# Substitutions in a nanobody against a Corynebacterium DNA methyltransferase

The target was methylated-DNA--[protein]-cysteine S-methyltransferase from Corynebacterium.

Target sequence: MLAHSTYTSPTGNYILCAHNDSVCGIWRDEQAPKKHLTQATANPNHPTLKNLSTWLDKYFAGENPDPTTLKLQLEGTSFQLLVWEELLTIPYGHTESYGAIARRVAKRVGKPNMSAQAIGGAVGKNPISIVIPCHRVVGAKGQLTGYAGGIATKQWLLEHEHKHGFTT

Starting nanobody, numbered sequentially rather than by an antibody scheme: QVQLQESGGGLVQAGGSLRLSCAASGSATAQHTHGWYRQAPGKQRELLASIEMHIGVLYADSVKDRFTISRDNAKNTVYLQINSLKPEDTAVYYCNSLRTSRNQWYKQYWGQGTQVTVSS

Computed backbone of the complex, before any changes:
């Protein structure tokens, strides 16, 4: 059973999506997959979506809410899943390069190397914005090379985390 | 150290089901990420499903709706229920335990694998 709600934030509006009792999506309004929107029932009182909204409230208030209070359900290619699991290891207020992620994924599957471009593709397909911290992946010299919600949003999120990373 | 022992593989007809088990011993913890992978002859190893107590579950598109990962913390065992099996599911199935720490980044533990053969 798919359910959705809207979340208003300093960086714009998001569509929040739950599959049964698990979070399965956080997207900017225009980027939510049509199949999720057409198959999901609007339900702002859904317990999972309310818990997610509370988590996001804490995040945007400058806290570092514990992502393990959220139950996630992810589906994707084997490669996408590996990349998203790696993103979840990047701590609040920190960044990683696409190359560093590529090296870790390659080691995990027993390959000598992995394309940083391929990593970028999977990072861009992240279904659960903010909670899976794709905004924390940058170029080798710290470049903000892309973000599904726009580079301005990525910059805002990184600055937000940096500003508050030493208080919590 | 972590030791992983898979079991539950075998020969099954198309449309059948198996339950694969991965018993962990040693220093394995619930905070590890546990995954099931498979490797068919001549193909790259692929992640099928993953479970972490605090993150939840992940499924590859190729097996969603047919495979279910679960965990029994009391037995320190991770299961993969594999239903509606097809000949293309024939492979060696491996369980994996992944630990990340400051001095053991990507410390991976693999089982020996269990063969699943699906006849048409």
């Amino acid at each position: 059973m798919l359910a959705h709600s809207t979340y208003t934030s300093p960086t714009g509006n998001y569509i929040l999506c739950a599959h049964n009792d698990s979070v399965c999506g956080i997207w900017r309004d225009e980027q939510a997959p049509k199949k999720h929107l057409t198959q999901a029932t609007a339900n702002p009182n859904h317990p999972t979506l309310k818990n997610l909204s509370t988590w996001l409230d804490k995040y945007f208030a400058g806290e570092n809410p514990d992502p393990t209070t959220l139950k996630l359900q992810l589906e994707g290619t084997s490669f996408q899943l590996l990349v998203w699991e790696e993103l979840l290891t990047i701590p609040y207020g920190h960044t990683e390069s696409y190359g560093a992620i590529a090296r870790r994924v390659a080691k995990r599957v027993g390959k000598p190397n992995m394309s940083a471009q391929a990593i970028g593709g999977a990072v861009g397909k992240n279904p659960i914005s903010i909670v899976i911290p794709c905004h924390r992946v940058v170029g080798a010299k710290g470049q903000l090379t892309g973000y599904a919600g726009g580079i301005a949003t990525k910059q805002w999120l990184l600055e937000h985390e940096h500003k508050h990373g030493f208080t919590t | 150290q972590v030791q992983l022992q898979e079991s539950g593989g075998g020969l099954v007809q198309a449309g059948g089901s198996l339950r694969l088990s991965c018993a962990a011993s040693g220093s394995a913890t619930a905070q590890h990420t546990h995954g099931w992978y498979r490797q068919a002859p001549g193909k790259q190893r692929e992640l099928l499903a993953s479970i972490e107590m605090h993150i939840g579950v992940l499924y590859a598109d190729s097996v969603k709706d047919r495979f279910t990962i679960s965990r029994d913390n009391a037995k320190n065992t991770v299961y993969l229920q594999i239903n509606s099996l097809k000949p293309e599911d024939t492979a060696v199935y491996y369980c994996n335990s992944l630990r990340t720490s400051r001095n053991q980044w990507y410390k991976q533990y693999w089982g020996q694998g269990t063969q699943v053969t699906v006849s048409s």

All structures and binding effects described here were computed, not measured.

## 1. L58A+Y106L

In the starting nanobody, the initial reference, Leu58 of CDR2 packed against the target's Leu74, Leu81 and Glu85. Tyr106 of CDR3 lay against the target's Arg104 and Glu86, hydrogen bonding to the latter.

The mutant ranked worse and could not be placed confidently on the target. Alanine may have left a hydrophobic patch uncovered, and leucine could not supply the tyrosine's hydrogen bond, but their effects were not separable.

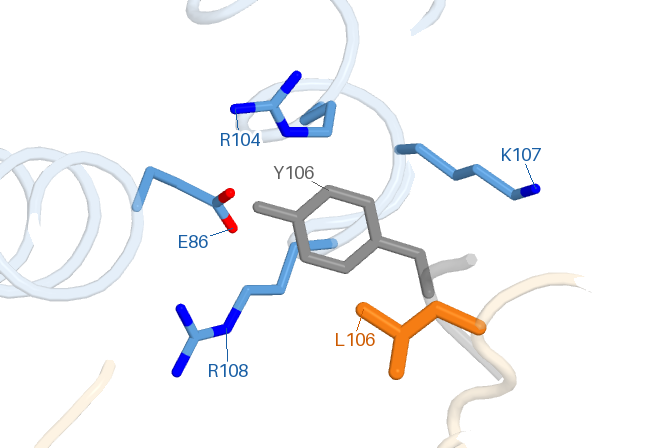
Y106L laid onto the reference pose, with the old side chain gray, the new one orange, and the target's Glu86, Arg104, Lys107 and Arg108 blue. Throughout, dashed lines are the polar contacts of just the one model drawn; the description keeps to bonds found in a majority of the models.

## 2. V57T+Y106L+Q108D

The binder's Val57, in CDR2, made backbone hydrogen bonds with the target's strand at Leu72 and Leu74. In CDR3, Tyr106 touched the target's Glu86 and Arg104, while Gln108 bonded to the target's Lys107 backbone and rested against its Arg108.

Together the substitutions were expected to hurt. No reliable pose emerged, so the loss could not be traced to any one of them.

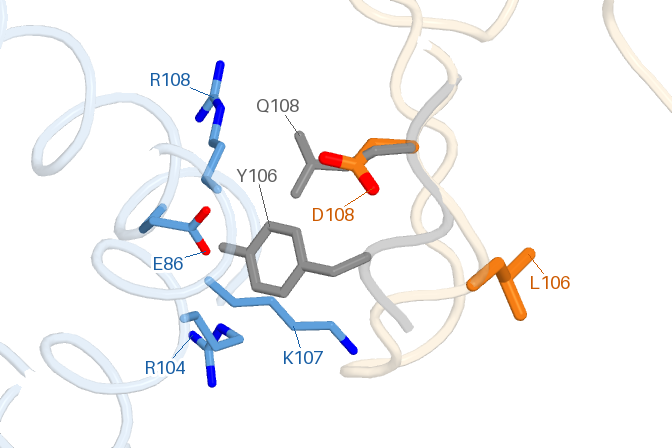
Y106L and Q108D laid onto the reference pose beside the target's Glu86, Arg104, Lys107 and Arg108.

## 3. V57T

Here only Val57 changed, the binder residue whose backbone paired with the target's Leu72 and Leu74.

The modelled interaction got weaker, and the binding mode became uncertain. Threonine has nearly valine's shape and the same backbone groups, so the hydroxyl that replaced a methyl was perhaps unwelcome there. This substitution could have been enough to account for the previous result.

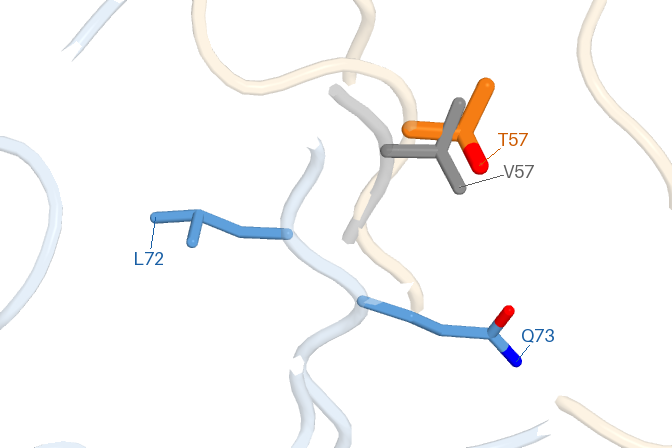
V57T superimposed on the reference pose near the target's Leu72 and Gln73.

## 4. S50K+L58Y+Y106W

Ser50 of the binder's CDR2 hydrogen bonded to the target's Glu85. Leu58 covered the target's Leu74, Leu81 and Glu85, and Tyr106 met its Glu86 and Arg104.

This mutant was inferior by the score and lacked a trustworthy pose. Lysine might in principle have paired with Glu85, but every replacement was larger than the original, making crowding a plausible cause.

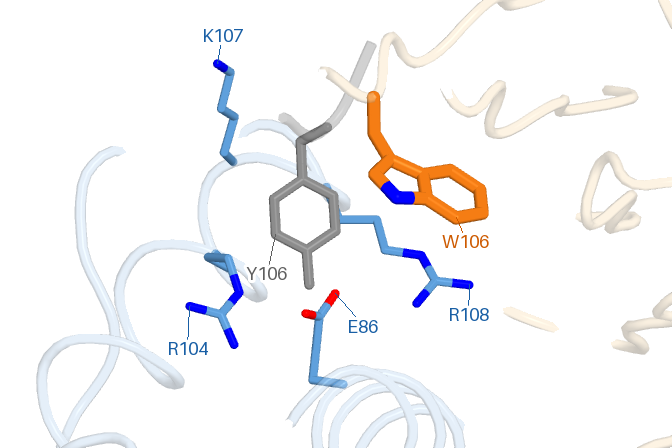
Y106W laid onto the reference pose with the target's Glu86, Arg104, Lys107 and Arg108.

## 5. H54G

His54, in the binder's CDR2, rested against the target's Thr68.

The mutant was predicted to bind more weakly, with no dependable placement on the target. Glycine removed the side chain and probably made the loop more flexible, either of which could have unsettled the neighbouring strand pairing.

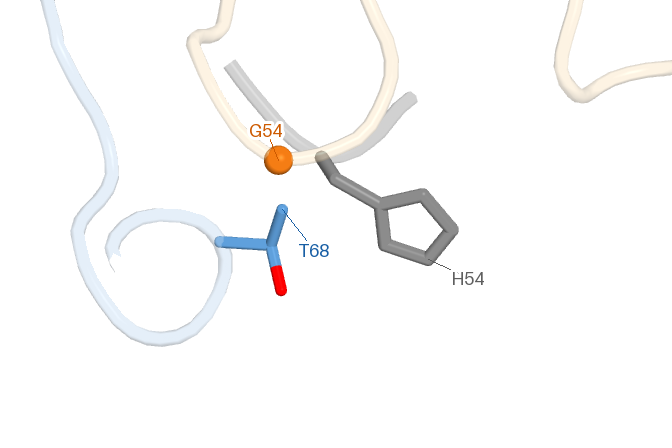
H54G superimposed on the reference pose next to the target's Thr68.

## 6. S50G

This substitution removed the side chain of the binder's Ser50, which had hydrogen bonded to the target's Glu85.

The mutant ranked better and became the reference. Gly50 made no persistent contact. Elsewhere, the binder's Val57 gained packing against the target's Gln73, and its Leu98 drew away from the target's Arg108. The extra room may have let CDR2 settle against the target's strand, outweighing the lost hydrogen bond.

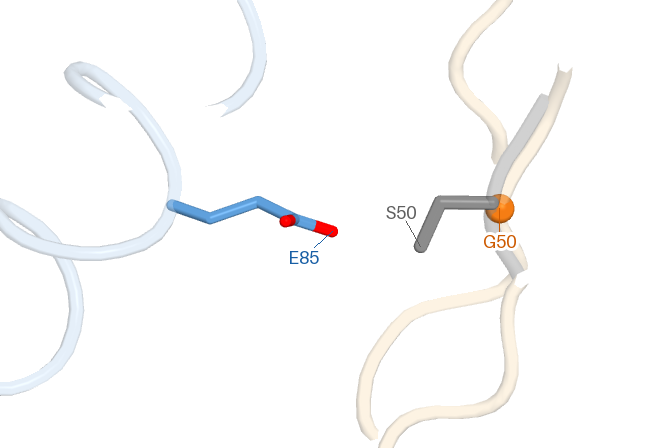
S50G beside the target's Glu85.

## 7. I55L+G56I+L98R

In CDR2, Ile55 packed against the target's Thr68 and made a backbone hydrogen bond with Leu72, which the binder's Gly56 only grazed. Leu98 in CDR3 made marginal contact with the target's Arg108.

The modelled interaction got much stronger, and all three substitutions were carried forward. Leu55 kept the backbone bond and spread across the target's Thr69, Leu70 and Lys71, while Ile56 packed against Thr68 and Leu72. Arg98 formed a salt bridge with the target's Glu85 and lay against Arg108 despite their like charges. The binder's Tyr59 also gained contact with the target's Gln73, and its Glu52 was no longer close to the similarly charged Glu85. Fuller packing and better charge matching probably both contributed, although no substitution was tested alone.

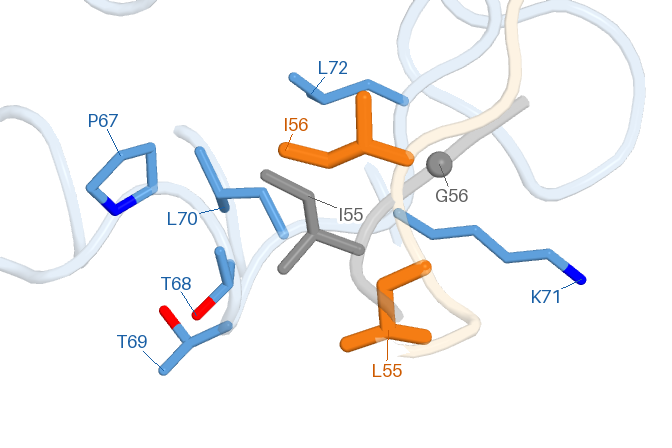
I55L and G56I against the target's stretch from Pro67 to Leu72.

## 8. Y59W

The binder's Tyr59, in CDR2, packed against the target's Gln73 and made backbone hydrogen bonds with Leu74 and Gly76.

Tryptophan was expected to hurt, and the reference stood. The backbone bonds survived, but the ring now touched Glu75 instead of Gln73. The binder's Met53 lost contact with the target's Thr68, as did Leu55 with Thr69 and Leu70. The bulkier ring seemed to have shifted CDR2 enough to loosen its other end.

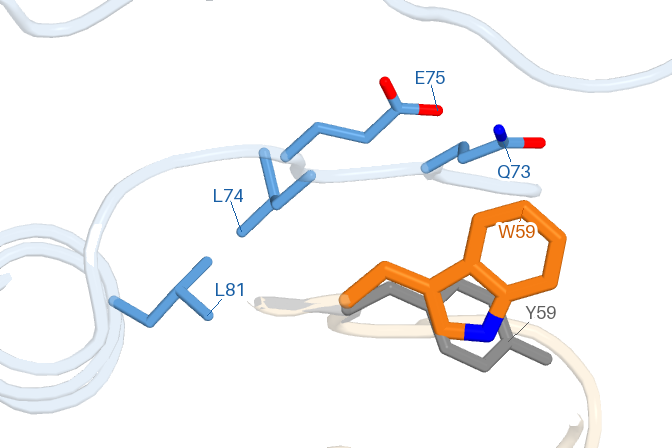
Y59W alongside the target's Gln73, Leu74, Glu75 and Leu81.

## 9. L55G+Y59F+Y106L

The binder's Leu55 covered the target's Thr69, Leu70 and Lys71, and Tyr59 lay against Gln73; both also paired with the target's backbone. Tyr106 bonded to the target's Glu86 and touched Arg104.

This combination ranked far worse. Phe59 preserved the tyrosine's contacts, but Gly55 kept only its backbone bond and Leu106 had no lasting contact. The binder's Met53 also left the target's Thr68, though Tyr37 gained packing against the target's Leu82. Stripping the side chain from position 55 was a likely contributor, but its share was not isolated.

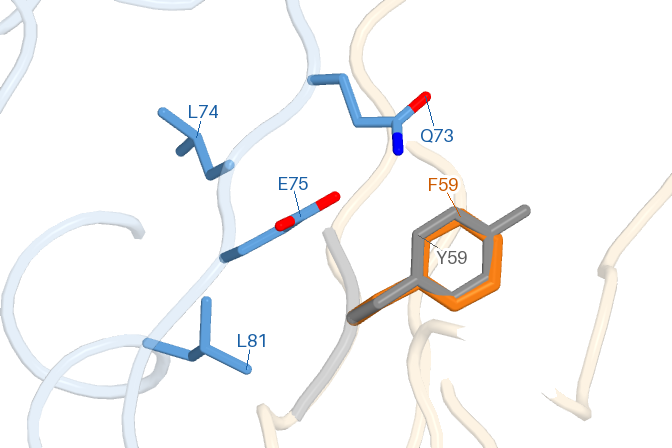
Y59F with the target's Gln73, Leu74, Glu75 and Leu81.

## 10. Y106F

This substitution took the hydroxyl off the binder's Tyr106, which hydrogen bonded to the target's Glu86 and packed against Arg104.

Predicted binding was essentially unchanged, and tyrosine was retained. Phe106 made no stable contact, while the binder's Tyr37 and Gln108 gained packing against the target's Leu82 and Arg108, respectively. Either the tyrosine's contacts were worth little or these gains offset them.

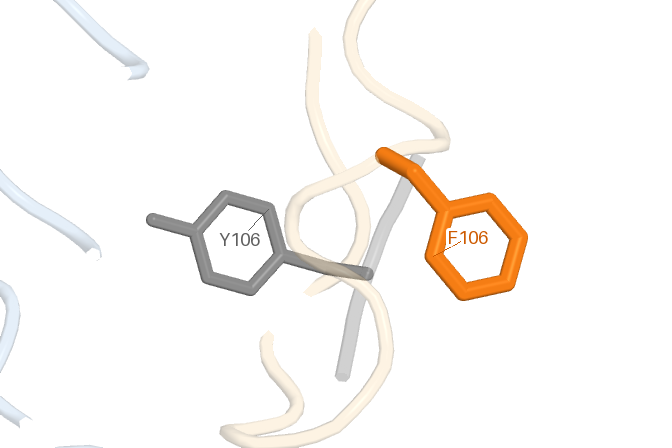
Y106F with the old binder laid onto the new pose and no target residue near enough to draw.

## 11. Q31F

Gln31, in the binder's CDR1, had no regular contact with the target.

The mutant ranked about level with the reference and was not adopted. Phe31 did not engage the target either, which probably explained the indifference. The binder's Trp105 gained a hydrogen bond to the target's Glu86 and contact with Thr89, without evident benefit.

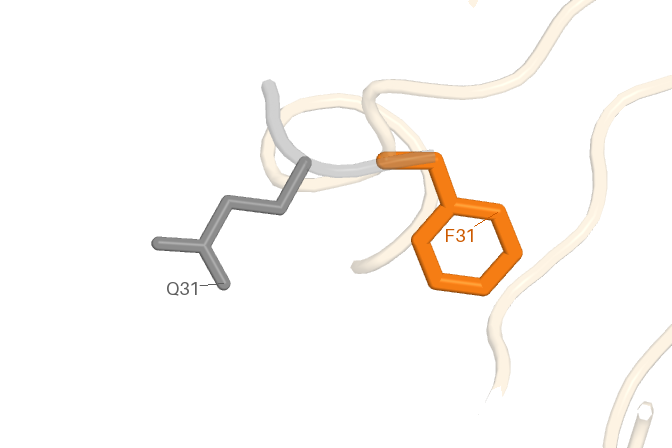
Q31F with the old binder superimposed on the new pose and no target residue within drawing range.

## 12. Q31F+R99V

Neither the binder's Gln31 nor Arg99 in its CDR3 touched the target consistently.

The pair was predicted to bind more weakly. Both new side chains stayed clear of the target, but the binder's Glu52 again approached the target's Glu85. Since Q31F alone had been neutral, R99V was the likelier cause. Arginine may have supported the loop's shape or tempered the local negative charge.

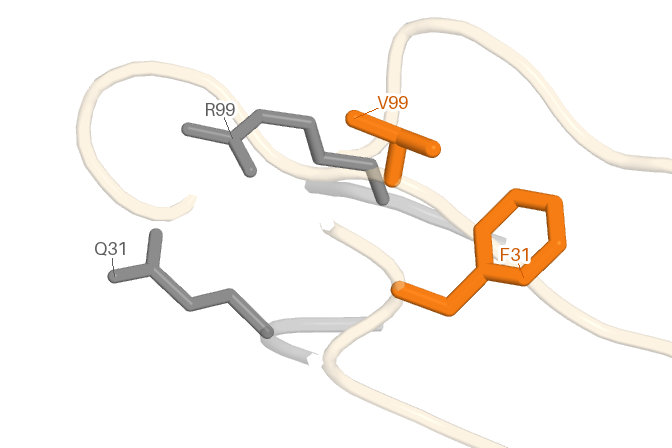
Q31F and R99V with the old binder laid onto the new pose and no target residue close enough to show.

## 13. L58E

The binder's Leu58 sat against the target's Leu74, Leu81 and Glu85.

With glutamate, the mutant was far inferior by the score, and no convincing pose remained. A carboxylate here would presumably have been partly buried against leucines and repelled by Glu85. The result also fitted the earlier losses in mutants carrying alanine or tyrosine here, though those had other substitutions too.

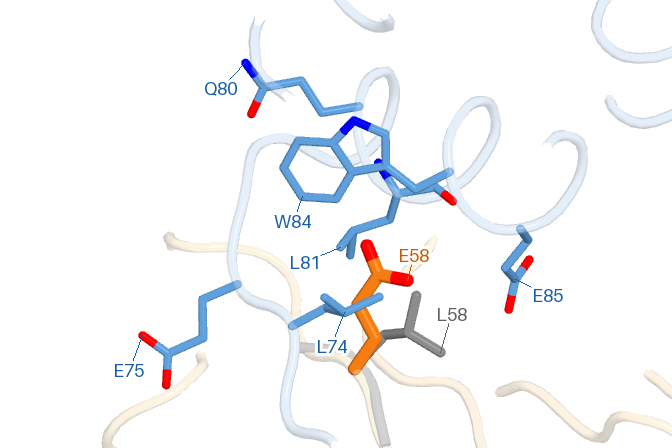
L58E laid onto the reference pose among the target's Leu74, Glu75, Gln80, Leu81, Trp84 and Glu85.

## 14. R99P+Q104G+Y106L

Of these binder CDR3 residues, Arg99 and Gln104 made no sustained target contact, whereas Tyr106 met the target's Glu86 and Arg104.

The modelled interaction got weaker. None of the replacements held a contact. The binder's Trp105 now packed against the target's Lys107 and Arg108, and its Arg102 came near the like-charged Arg104 of the target. Binder Leu55 and Arg98 lost their packing against the target's Leu70 and Arg108, respectively. Proline and glycine may have reshaped the loop, and this was again a loss involving removal of Arg99.

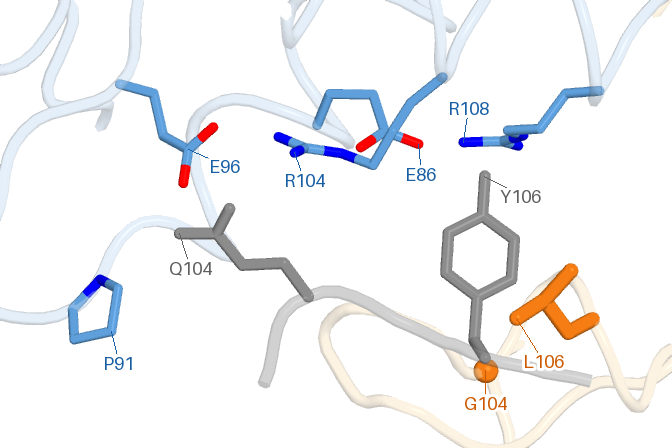
Y106L and Q104G shown with the target's Glu86, Pro91, Glu96, Arg104 and Arg108.

## 15. T33A+Q108D

The binder's Thr33, in CDR1, just brushed the target's Glu85. Its Gln108, in CDR3, only skimmed the target's Lys107 and Arg108.

The mutant was predicted to bind more tightly and became the reference. Ala33 had no steady partner, but Asp108 formed a salt bridge with the target's Arg108. The binder's framework residues Tyr37 and Arg45 gained packing against the target's Leu82 and Val109, respectively, and Arg98 bonded to the Glu85 backbone. The salt bridge was an appealing explanation, although alanine may also have made useful room. Q108D had appeared in the second mutant, where V57T could have masked any benefit.

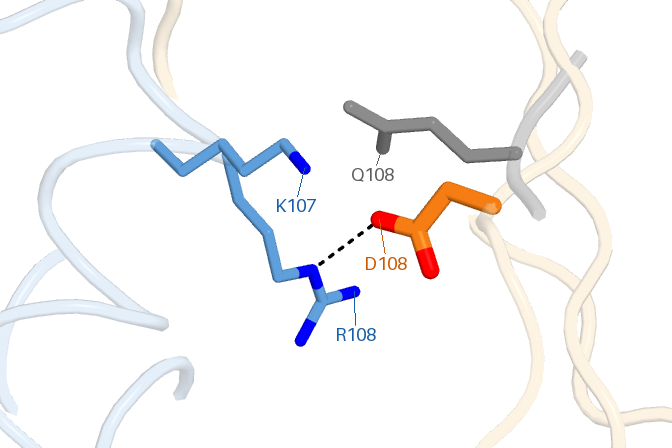
Q108D next to the target's Lys107 and Arg108.

## The final design and what the target wants

The best design overall carried T33A+S50G+I55L+G56I+L98R+Q108D. It ranked far better than the start and had a confidently predicted interface.

Final sequence: QVQLQESGGGLVQAGGSLRLSCAASGSATAQHAHGWYRQAPGKQRELLAGIEMHLIVLYADSVKDRFTISRDNAKNTVYLQINSLKPEDTAVYYCNSRRTSRNQWYKDYWGQGTQVTVSS

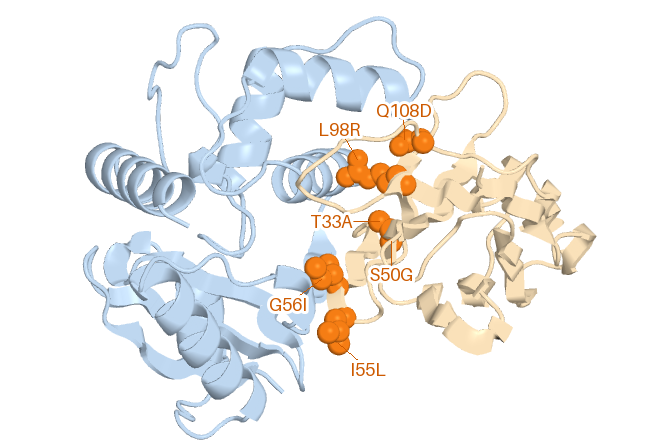
The final complex, with the target pale blue, the binder pale orange and the side chains that differ from the start as orange spheres.

The predictions favored a CDR2 whose backbone, at binder positions 55, 57 and 59, paired with the target's Leu72, Leu74 and Gly76. Its side chains were best largely hydrophobic: Leu55 and Ile56 over the target's Thr68 to Leu72, valine at 57, Leu58 against Leu74 and Leu81, and Tyr59 against Gln73. Glycine was preferred to serine at binder position 50. The framework completed the surface, with Tyr37 and Leu47 on the target's Leu82, Asp61 bonding to Gly76 and Lys64 pairing with Glu75.

The highest-ranking design also matched the charges on the target's helices. Binder Arg98 faced Glu85 and Glu86, ending with its salt bridge on Glu86, and binder Asp108 faced the target's Arg108. Binder positions 31 and 106 tolerated phenylalanine without gain.

The predictions argued against glycine at binder position 54, threonine at 57, an acid at 58 and tryptophan at 59. Less directly, they discouraged removing the side chain at 55 or replacing Arg99, even though that arginine had no steady contact with the target.